The target is bacterial thioredoxin: MSEKIANLTAETFKLTVNSSQTPVLVDFWAPWCGPCKAIAPILEELAVELNGKLAIAKLNIDEHDSIPAEYGVRAIPTMILFKGGKVAETLVGLMPKETLKAKLKAHLN

The starting binder is an antibody Fv: VH: EVQLVESGGGLVQPGGSLRLSCAASGFTFSSYSMNWVRQAPGKGLEWVSWIYKSLDEIYYADSVKGRFTISRDNAKNSLSLQMNSLRDEDTAVYYCARRNGSKTKPQLEVWGQGTTVTVSS VL: DIQMTQSPSSVSASVGDRVTITCRASQGIEDYLAWYQQKPGKAPKFLIYAASKLESGVPSRFSGSGSGTDFTLTISSLQPEDFATYYCLQDYDMPFTFGGGTKVEIK

Predicted starting complex, target first:
């Protein structure tokens, strides 16, 4: 499993979300978003800790604005968990690592 | 022709209110984030506020938080700045500016001509 | 907030001179830096984005360099139309902040 969080494009987003056999957490972010940068190290830790159970990716909304609209993203950071190409949970805002991990584990095998 | 035109400036007493408008034309307004930038007489540029193109993301400079409200009406191609509890230090030329959301594009690439706000007792 | 310290505040120069203007950020901003030119009574004019990339129509005598915290705008051979005030802007993090400006005056 990747120790590095993939940067998705509009094109690779659908391929990644629809083709993954494991749940995929997508982090919607932008460079100007302070809380987005604050959650980034938390997501990197979780990518290691949940390796093989959860894939984590990110999408820069400044560069790929059609995808946020499709999923009703109104604020960032927003993290959307996909299972089998379908939304399983939407998590909005900065939160402590253990809170985020607990919410994600509720959806993992 | 891409154009931004500010209006609504004037003379106002401290503690008063004023609403600035920015009319946009020549581009798809709803696809761009918008800014207010001000410049006090003889001073440098100060970023005031920003409203994102597609989200409920709005930001203010600390000097204006709680007193100023940025808004946009995409149907009317207009940006607004409601300014309340005005102070002498708010005296400036106010510019609206269009921001491109891409790193490969200019940031504040298109500016209006400015509208002057004078706060004087 | 990221503070942008711009220097010098002014410079007197002659046509043909090389002029160098610097901006220093209080923390790393990668290449999220732009340069603007402003003439009296006019709105700022966009010159450079991503620290070093020239906007279309900007003369090649203008160049930008730097990344991280230290940035430079250079005018290789000053022309009469270049007498103006120059500003840097960071858009790495909110709030966006301008440098204090550098006025380039004719000697």

All structures and binding outcomes described here are computed predictions, with no experimental measurement behind them.

Step 1 swaps L:isoleucine 29 to valine. (H: and L: mark the binder's heavy and light chains, unprefixed residues are the target's, and each chain is numbered sequentially.) The isoleucine sits in CDR-L1 and makes no lasting contact with the target. The binder with this swap is predicted to roughly match the starting design, which we keep. Valine does not engage the target either, so the missing carbon probably matters little.

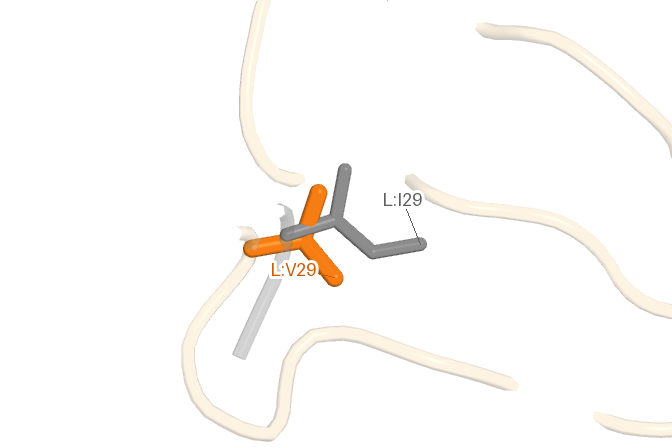
L:isoleucine 29 to valine, with the old side chain gray and the new one orange; target residues, blue in close-ups, are too distant to appear here. Only one of the repeated predictions is pictured each time, with dashes for its possible hydrogen bonds; only those that persist from model to model count as bonds in the text.

Step 2 swaps H:tyrosine 52 to arginine in CDR-H2. The tyrosine lies against the target's Trp32 and Ile61 and hydrogen-bonds to Asp62. After the swap, the binder is expected to lose affinity, so tyrosine stays. The variant cannot be placed reliably on the target. Arginine could in principle pair with Asp62, but a flexible, charged chain may be a poor substitute for a ring beside Trp32.

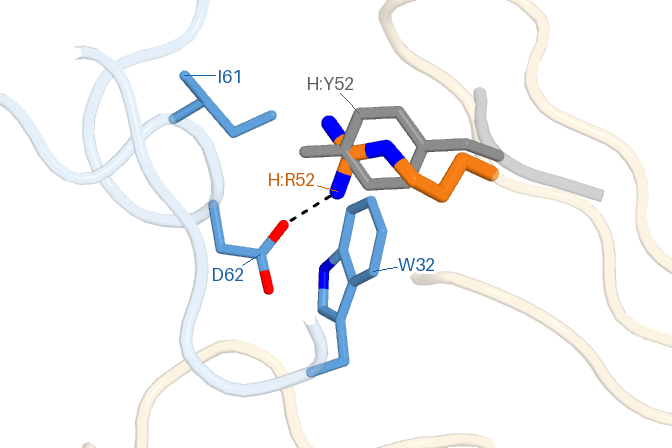
H:tyrosine 52 to arginine, with the target's Trp32, Ile61 and Asp62.

Step 3 swaps H:tryptophan 50 to valine, at a CDR-H2 position that rests against Trp32. With this swap applied, predicted binding weakens sharply, and we keep tryptophan. No dependable complex emerges. A small branched side chain probably cannot replace the broad surface that one tryptophan offers another.

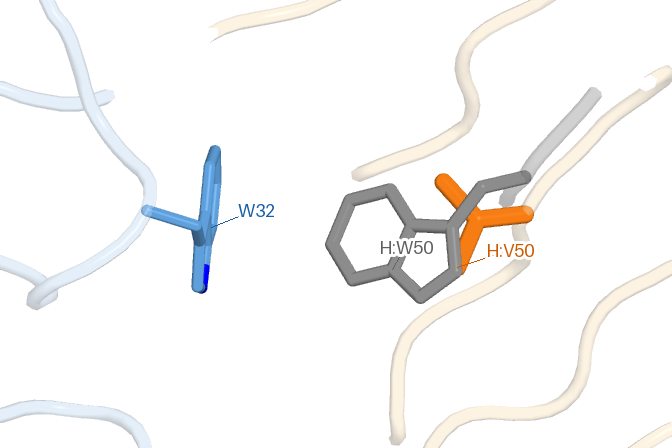
H:tryptophan 50 to valine, with the target's Trp32.

Step 4 pairs H:arginine 99 to lysine with L:phenylalanine 96 to methionine. The arginine, in CDR-H3, forms a salt bridge with Asp62, and the phenylalanine, in CDR-L3, touches Trp32. Per the model, the pair probably lowers affinity, and neither swap is kept. The binding geometry is now uncertain. Charge and hydrophobicity are preserved, but each position loses a flat group, and either loss could be responsible.

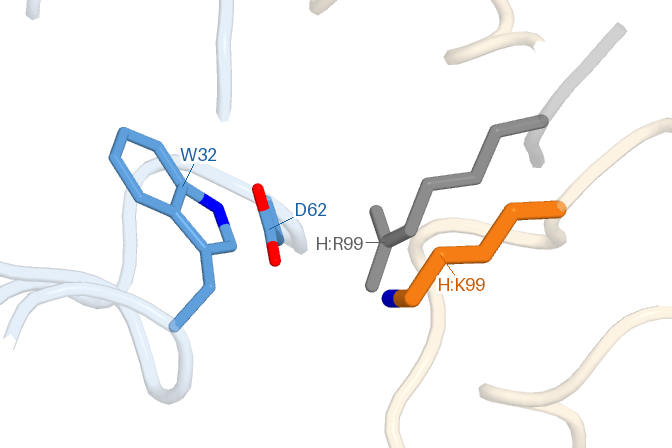
H:arginine 99 to lysine, with the target's Trp32 and Asp62.

Step 5 swaps H:tyrosine 52 to histidine, replacing the ring that meets Trp32 and Ile61 and bonds to Asp62. If this swap were made, binding would be expected to improve, so this becomes the best design so far. Histidine keeps the Trp32 contact and the Asp62 bond, though here it lets go of Ile61. Nearby, H:Lys53 gains a hydrogen bond to the Asp62 backbone, and the H:Ser54 backbone gains one to Arg74, while L:Asp93 loses its salt bridge with Lys37. A smaller polar ring may let the loop settle more comfortably while preserving the aromatic face that arginine lacks.

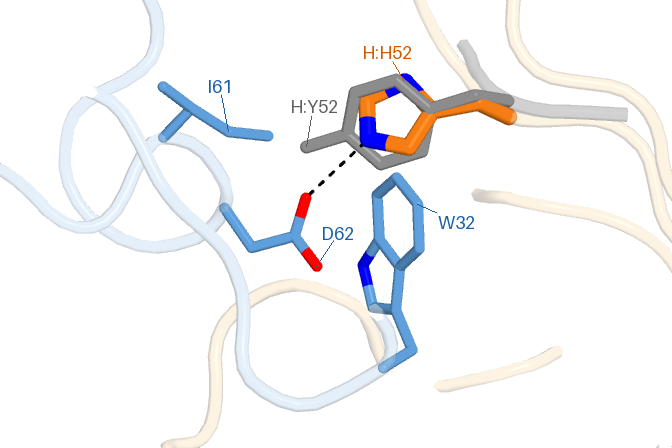
H:tyrosine 52 to histidine, with the target's Trp32, Ile61 and Asp62.

Step 6 combines H:glutamate 57 to alanine with L:phenylalanine 96 to tyrosine. Both old residues lie against Trp32, and the glutamate, in CDR-H2, also hydrogen-bonds to the Ile76 backbone. The binder with these swaps is predicted to underperform the best design so far and is set aside. Both new side chains only graze Trp32. H:Leu55 leaves Ile76, and H:Asp56 loses its packing and backbone bond with Arg74, although CDR-H3 picks up Asn60 and Glu63. Looser packing around Trp32 is a plausible cause, but we cannot divide the blame.

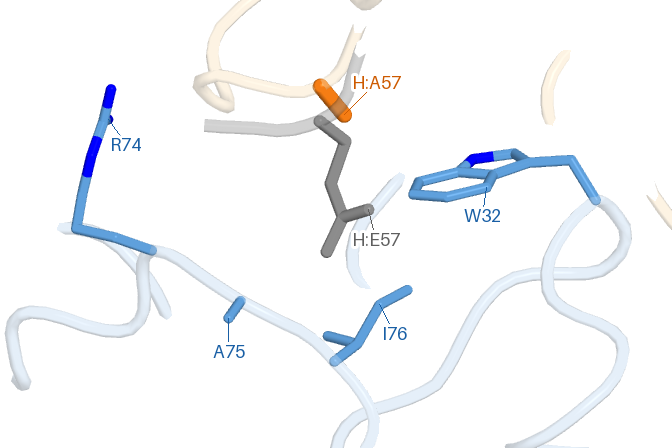
H:glutamate 57 to alanine, with the target's Trp32, Arg74, Ala75 and Ile76.

Step 7 swaps H:leucine 55 to lysine and H:glycine 101 to lysine. The leucine, in CDR-H2, nestles among Ile61, Arg74 and Ile76, while the glycine, in CDR-H3, just brushes Asp62. After these swaps, the binder shows a large computed loss in affinity, and both are dropped. There is no trustworthy structure to inspect. A positive charge among isoleucines and beside an arginine is likely unfavorable, though H:Lys101 may contribute too.

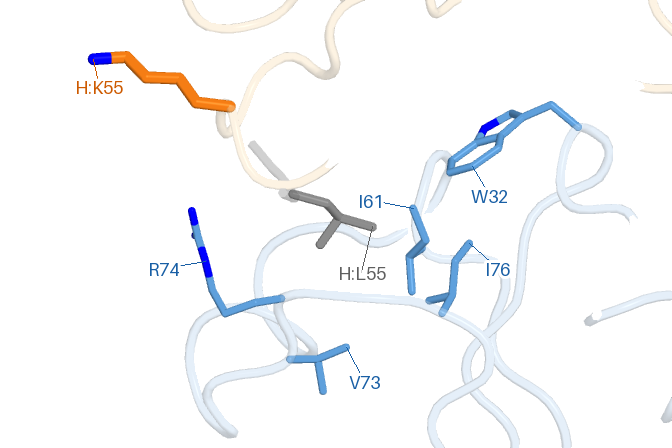
H:leucine 55 to lysine, with the variant overlaid on the earlier design's pose beside the target's Trp32, Ile61, Val73, Arg74 and Ile76.

Step 8 swaps H:tyrosine 59 to arginine, replacing another CDR-H2 ring that leans on Trp32. When it is applied, modelled binding weakens, so tyrosine stays. Arginine hardly reaches Trp32, and although L:Met94 now lies against that residue, it apparently cannot make up for the missing ring.

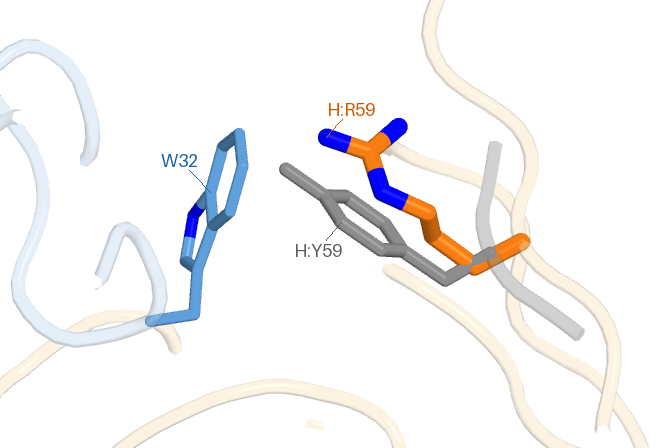
H:tyrosine 59 to arginine, with the target's Trp32.

Step 9 pairs H:leucine 55 to tyrosine with L:tyrosine 32 to isoleucine. The leucine contacts Ile61, Arg74 and Ile76, and the CDR-L1 tyrosine rests on Pro31. Per the model, the pair probably lowers affinity greatly, and we keep neither. No clear binding arrangement is found. Tyrosine may be too bulky for the leucine's niche, isoleucine may cover Pro31 less well than a ring does, or both.

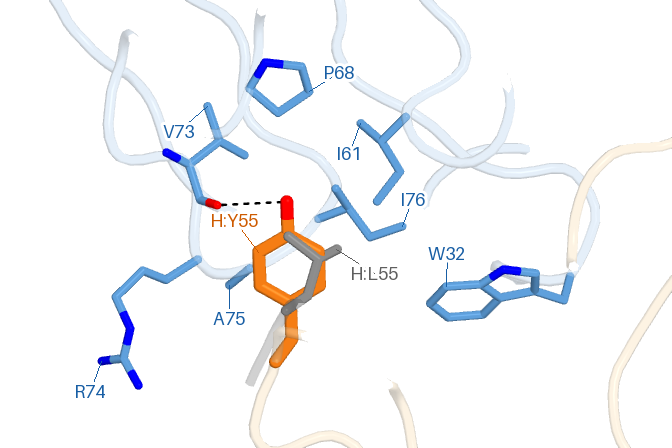
H:leucine 55 to tyrosine, with target residues including Ile61, Val73, Arg74 and Ile76.

Step 10 swaps H:leucine 55 to glycine, changing only the residue that meets Ile61, Arg74 and Ile76. If this swap were made, binding would be severely compromised according to the prediction, so leucine stays. The variant has no reliable placement, but this time the position is isolated. Glycine removes the hydrophobic side chain and may loosen the loop. Together with the lysine and tyrosine variants, this suggests a need for a medium-sized nonpolar residue.

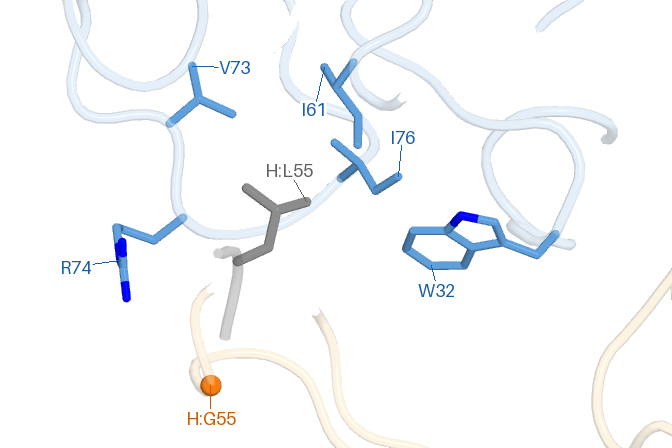
H:leucine 55 to glycine, with the variant overlaid on the earlier design's pose beside the target's Trp32, Ile61, Val73, Arg74 and Ile76.

Step 11 combines H:histidine 52 to tyrosine with H:glycine 101 to isoleucine. The histidine touches Trp32 and bonds to Asp62, which the glycine only skims. The binder with both swaps is predicted to fall short of the best design so far and is not kept. Tyrosine resumes its original contacts and H:Arg99 regains its salt bridge with Asp62, but isoleucine finds no stable partner. H:Ser54 and H:Asp56 lose contacts with Arg74, as does H:Leu55 with Ile76. This looks like step 5 being undone, though the two swaps are not separated here.

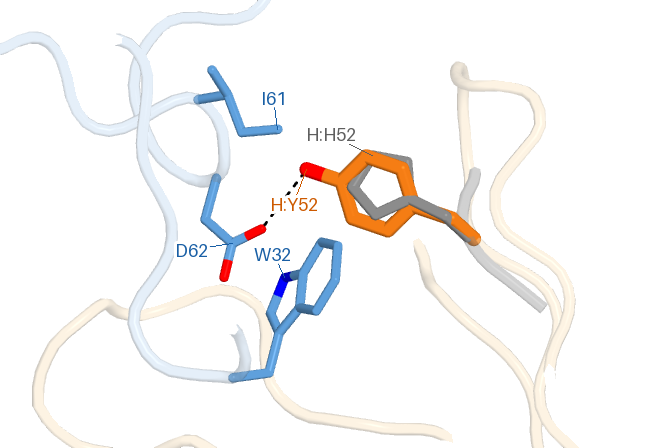
H:histidine 52 to tyrosine, with the target's Trp32, Ile61 and Asp62.

Step 12 swaps H:lysine 103 to threonine in CDR-H3, where the lysine makes glancing contact with Glu63. After the swap, predicted affinity is about level with the best design so far, so lysine remains. Threonine lies against Pro31, Asn60 and Glu63 and hydrogen-bonds to Glu63. These added contacts do not explain the flat result, a reminder that more contact need not mean a better design.

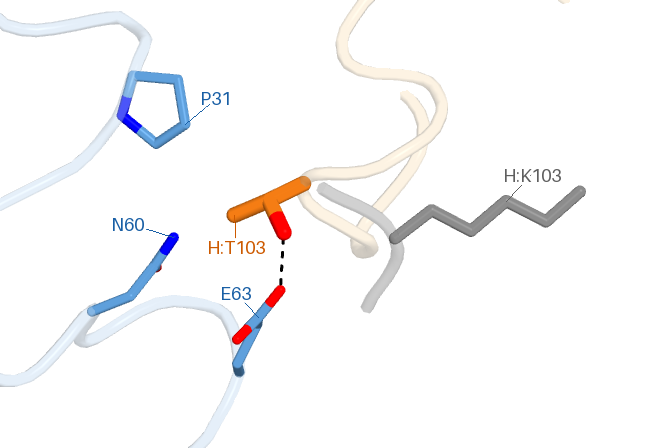
H:lysine 103 to threonine, with the target's Pro31, Asn60 and Glu63.

Step 13 pairs H:aspartate 56 to proline with L:methionine 94 to leucine. The aspartate, in CDR-H2, holds Arg74 through packing, a salt bridge and a hydrogen bond between backbones. The methionine, in CDR-L3, scarcely meets Trp32. With both applied, binding is expected to weaken, and the pair is discarded. Proline still touches Arg74 but has neither the charge nor the backbone NH for the polar interactions. L:Leu94 packs against Trp32, H:Arg99 pairs with Asp62, and L:Tyr92 shifts from Lys37 to Pro31 and Trp32, while H:Lys53 and H:Ser54 lose hydrogen bonds. The lost interactions with Arg74 are a likely cause, though proline is not tested alone.

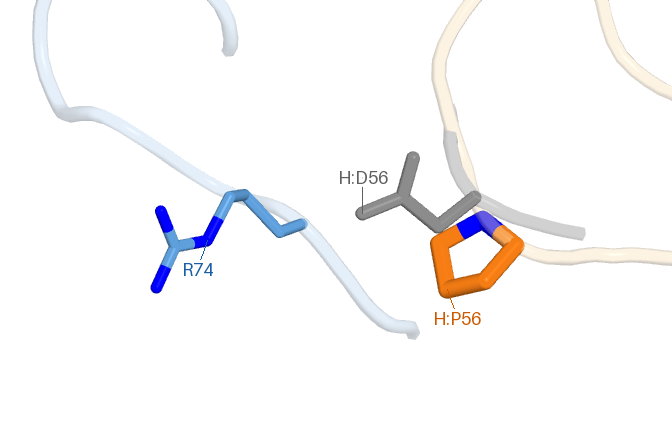
H:aspartate 56 to proline, with the target's Arg74.

Step 14 swaps H:leucine 108 to asparagine, at a CDR-H3 position with no persistent target contact. Per the model, this probably boosts affinity, and we carry it forward. Asparagine also stays off the target. Elsewhere, H:Leu55 reaches Val73, the H:Lys103 backbone bonds to Glu63, and L:Asp93 recovers its salt bridge with Lys37. Hydrogen bonds from H:Lys53 to the Asp62 backbone and from L:Asp93 to the Gly34 backbone disappear. No direct contact explains the result, so the effect may run through the loop's shape.

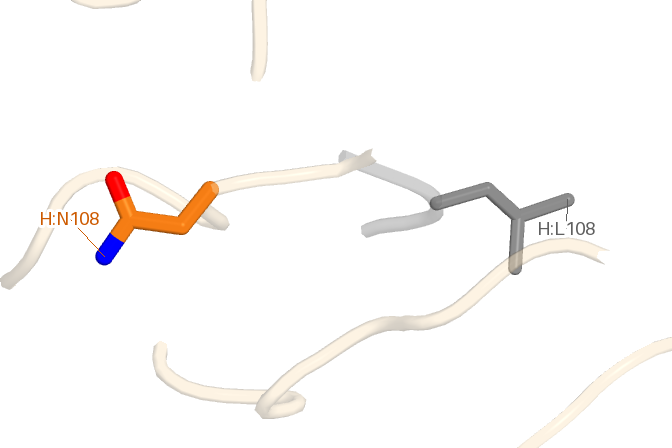
H:leucine 108 to asparagine, with the old binder overlaid on the new pose and no target residue near enough to draw.

Step 15 makes two CDR-H3 swaps, H:glycine 101 to isoleucine and H:glutamine 107 to asparagine. The glycine lightly touches Asp62, and the glutamine has no regular target partner. If both were made, binding would probably improve, the model indicates, and both are kept. H:Ile101 now lies against Trp32 and H:Thr104 against Glu63, while H:Asn107 stays out of contact. Extra nonpolar cover for Trp32 is a reasonable explanation. Yet the same isoleucine finds no partner in step 11, so any benefit seems to depend on its surroundings, and H:Asn107 may share the credit.

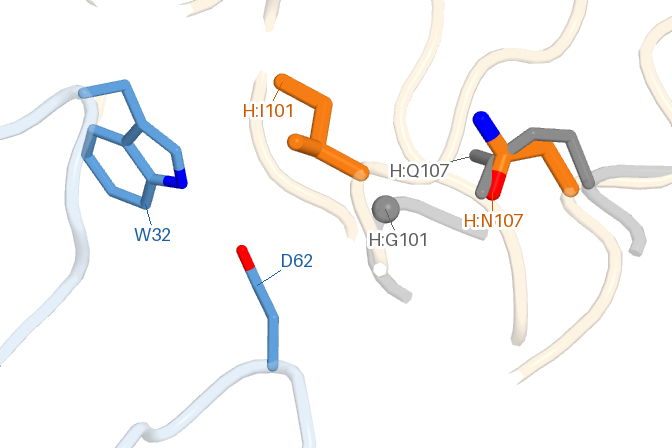
H:glycine 101 to isoleucine and H:glutamine 107 to asparagine, with the target's Trp32 and Asp62.

Step 16 swaps H:isoleucine 101 to leucine and H:serine 102 to asparagine. The isoleucine contacts Trp32, and the neighboring serine hydrogen-bonds to Glu63. The binder with these swaps is predicted to underperform the best design so far, and neither is kept. Leucine still meets Trp32, and asparagine touches Asp62 and Glu63 without the serine's bond. H:Lys103 and H:Thr104 also lose their bonds to Glu63, and H:His52 loses a regained contact with Ile61, while L:Tyr92 adds packing against Lys37. The disrupted bonding around Glu63 probably matters, whichever swap causes it.

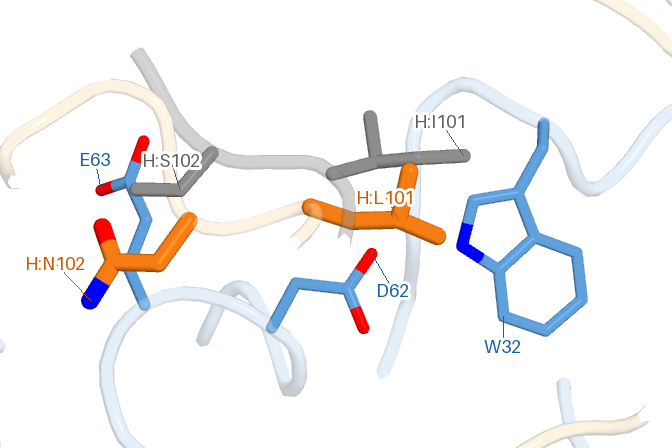
H:isoleucine 101 to leucine and H:serine 102 to asparagine, with the target's Trp32, Asp62 and Glu63.

The best design overall comes from step 15 and carries H:His52, H:Ile101, H:Asn107 and H:Asn108. It is predicted to bind far better than the starting design, with a confidently modelled interface.

Its sequence is: VH: EVQLVESGGGLVQPGGSLRLSCAASGFTFSSYSMNWVRQAPGKGLEWVSWIHKSLDEIYYADSVKGRFTISRDNAKNSLSLQMNSLRDEDTAVYYCARRNISKTKPNNEVWGQGTTVTVSS VL: DIQMTQSPSSVSASVGDRVTITCRASQGIEDYLAWYQQKPGKAPKFLIYAASKLESGVPSRFSGSGSGTDFTLTISSLQPEDFATYYCLQDYDMPFTFGGGTKVEIK

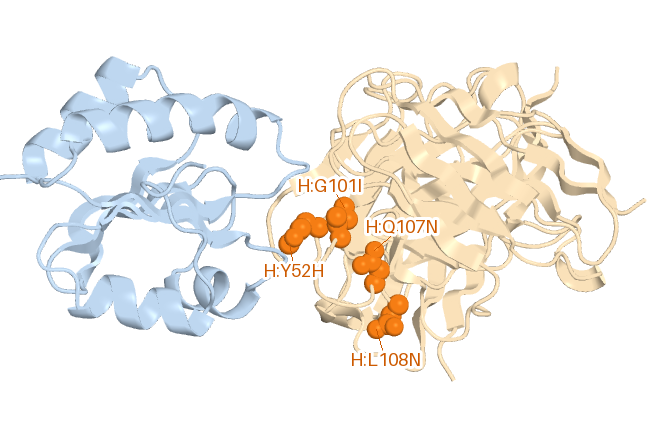
The whole final complex, with the target pale blue, the binder pale orange, and side chains that differ from the start as orange spheres.

The predictions favor a binder that surrounds the target's Trp32 with rings and nonpolar surface, supplied by H:Trp50, H:His52, H:Tyr59, H:Ile101 and L:Phe96. At H:52, a compact ring that also bonds to Asp62 does best among the residues tried. H:Leu55 provides a medium-sized hydrophobic side chain for the niche formed by Ile61, Val73, Arg74 and Ile76, and L:Tyr32 covers Pro31.

Around this core, they favor matched polar partners: H:Asp56 for Arg74, H:Glu57 for the Ile76 backbone, H:Lys53 for Asp65, L:Asp93 for Lys37, and hydrogen bonds from H:Ser102 through H:Lys105 to Glu63 and the Asp62 backbone. Away from the target, asparagine is preferred to leucine at H:108.

They argue against replacing the rings around Trp32 with small or charged side chains, and against stripping the side chain from H:55. Less certainly, because the swaps come in pairs, they also discourage charge or bulk at H:55, removal of the acidic residues at H:56 and H:57, and changes that disturb the hydrogen bonds to Glu63.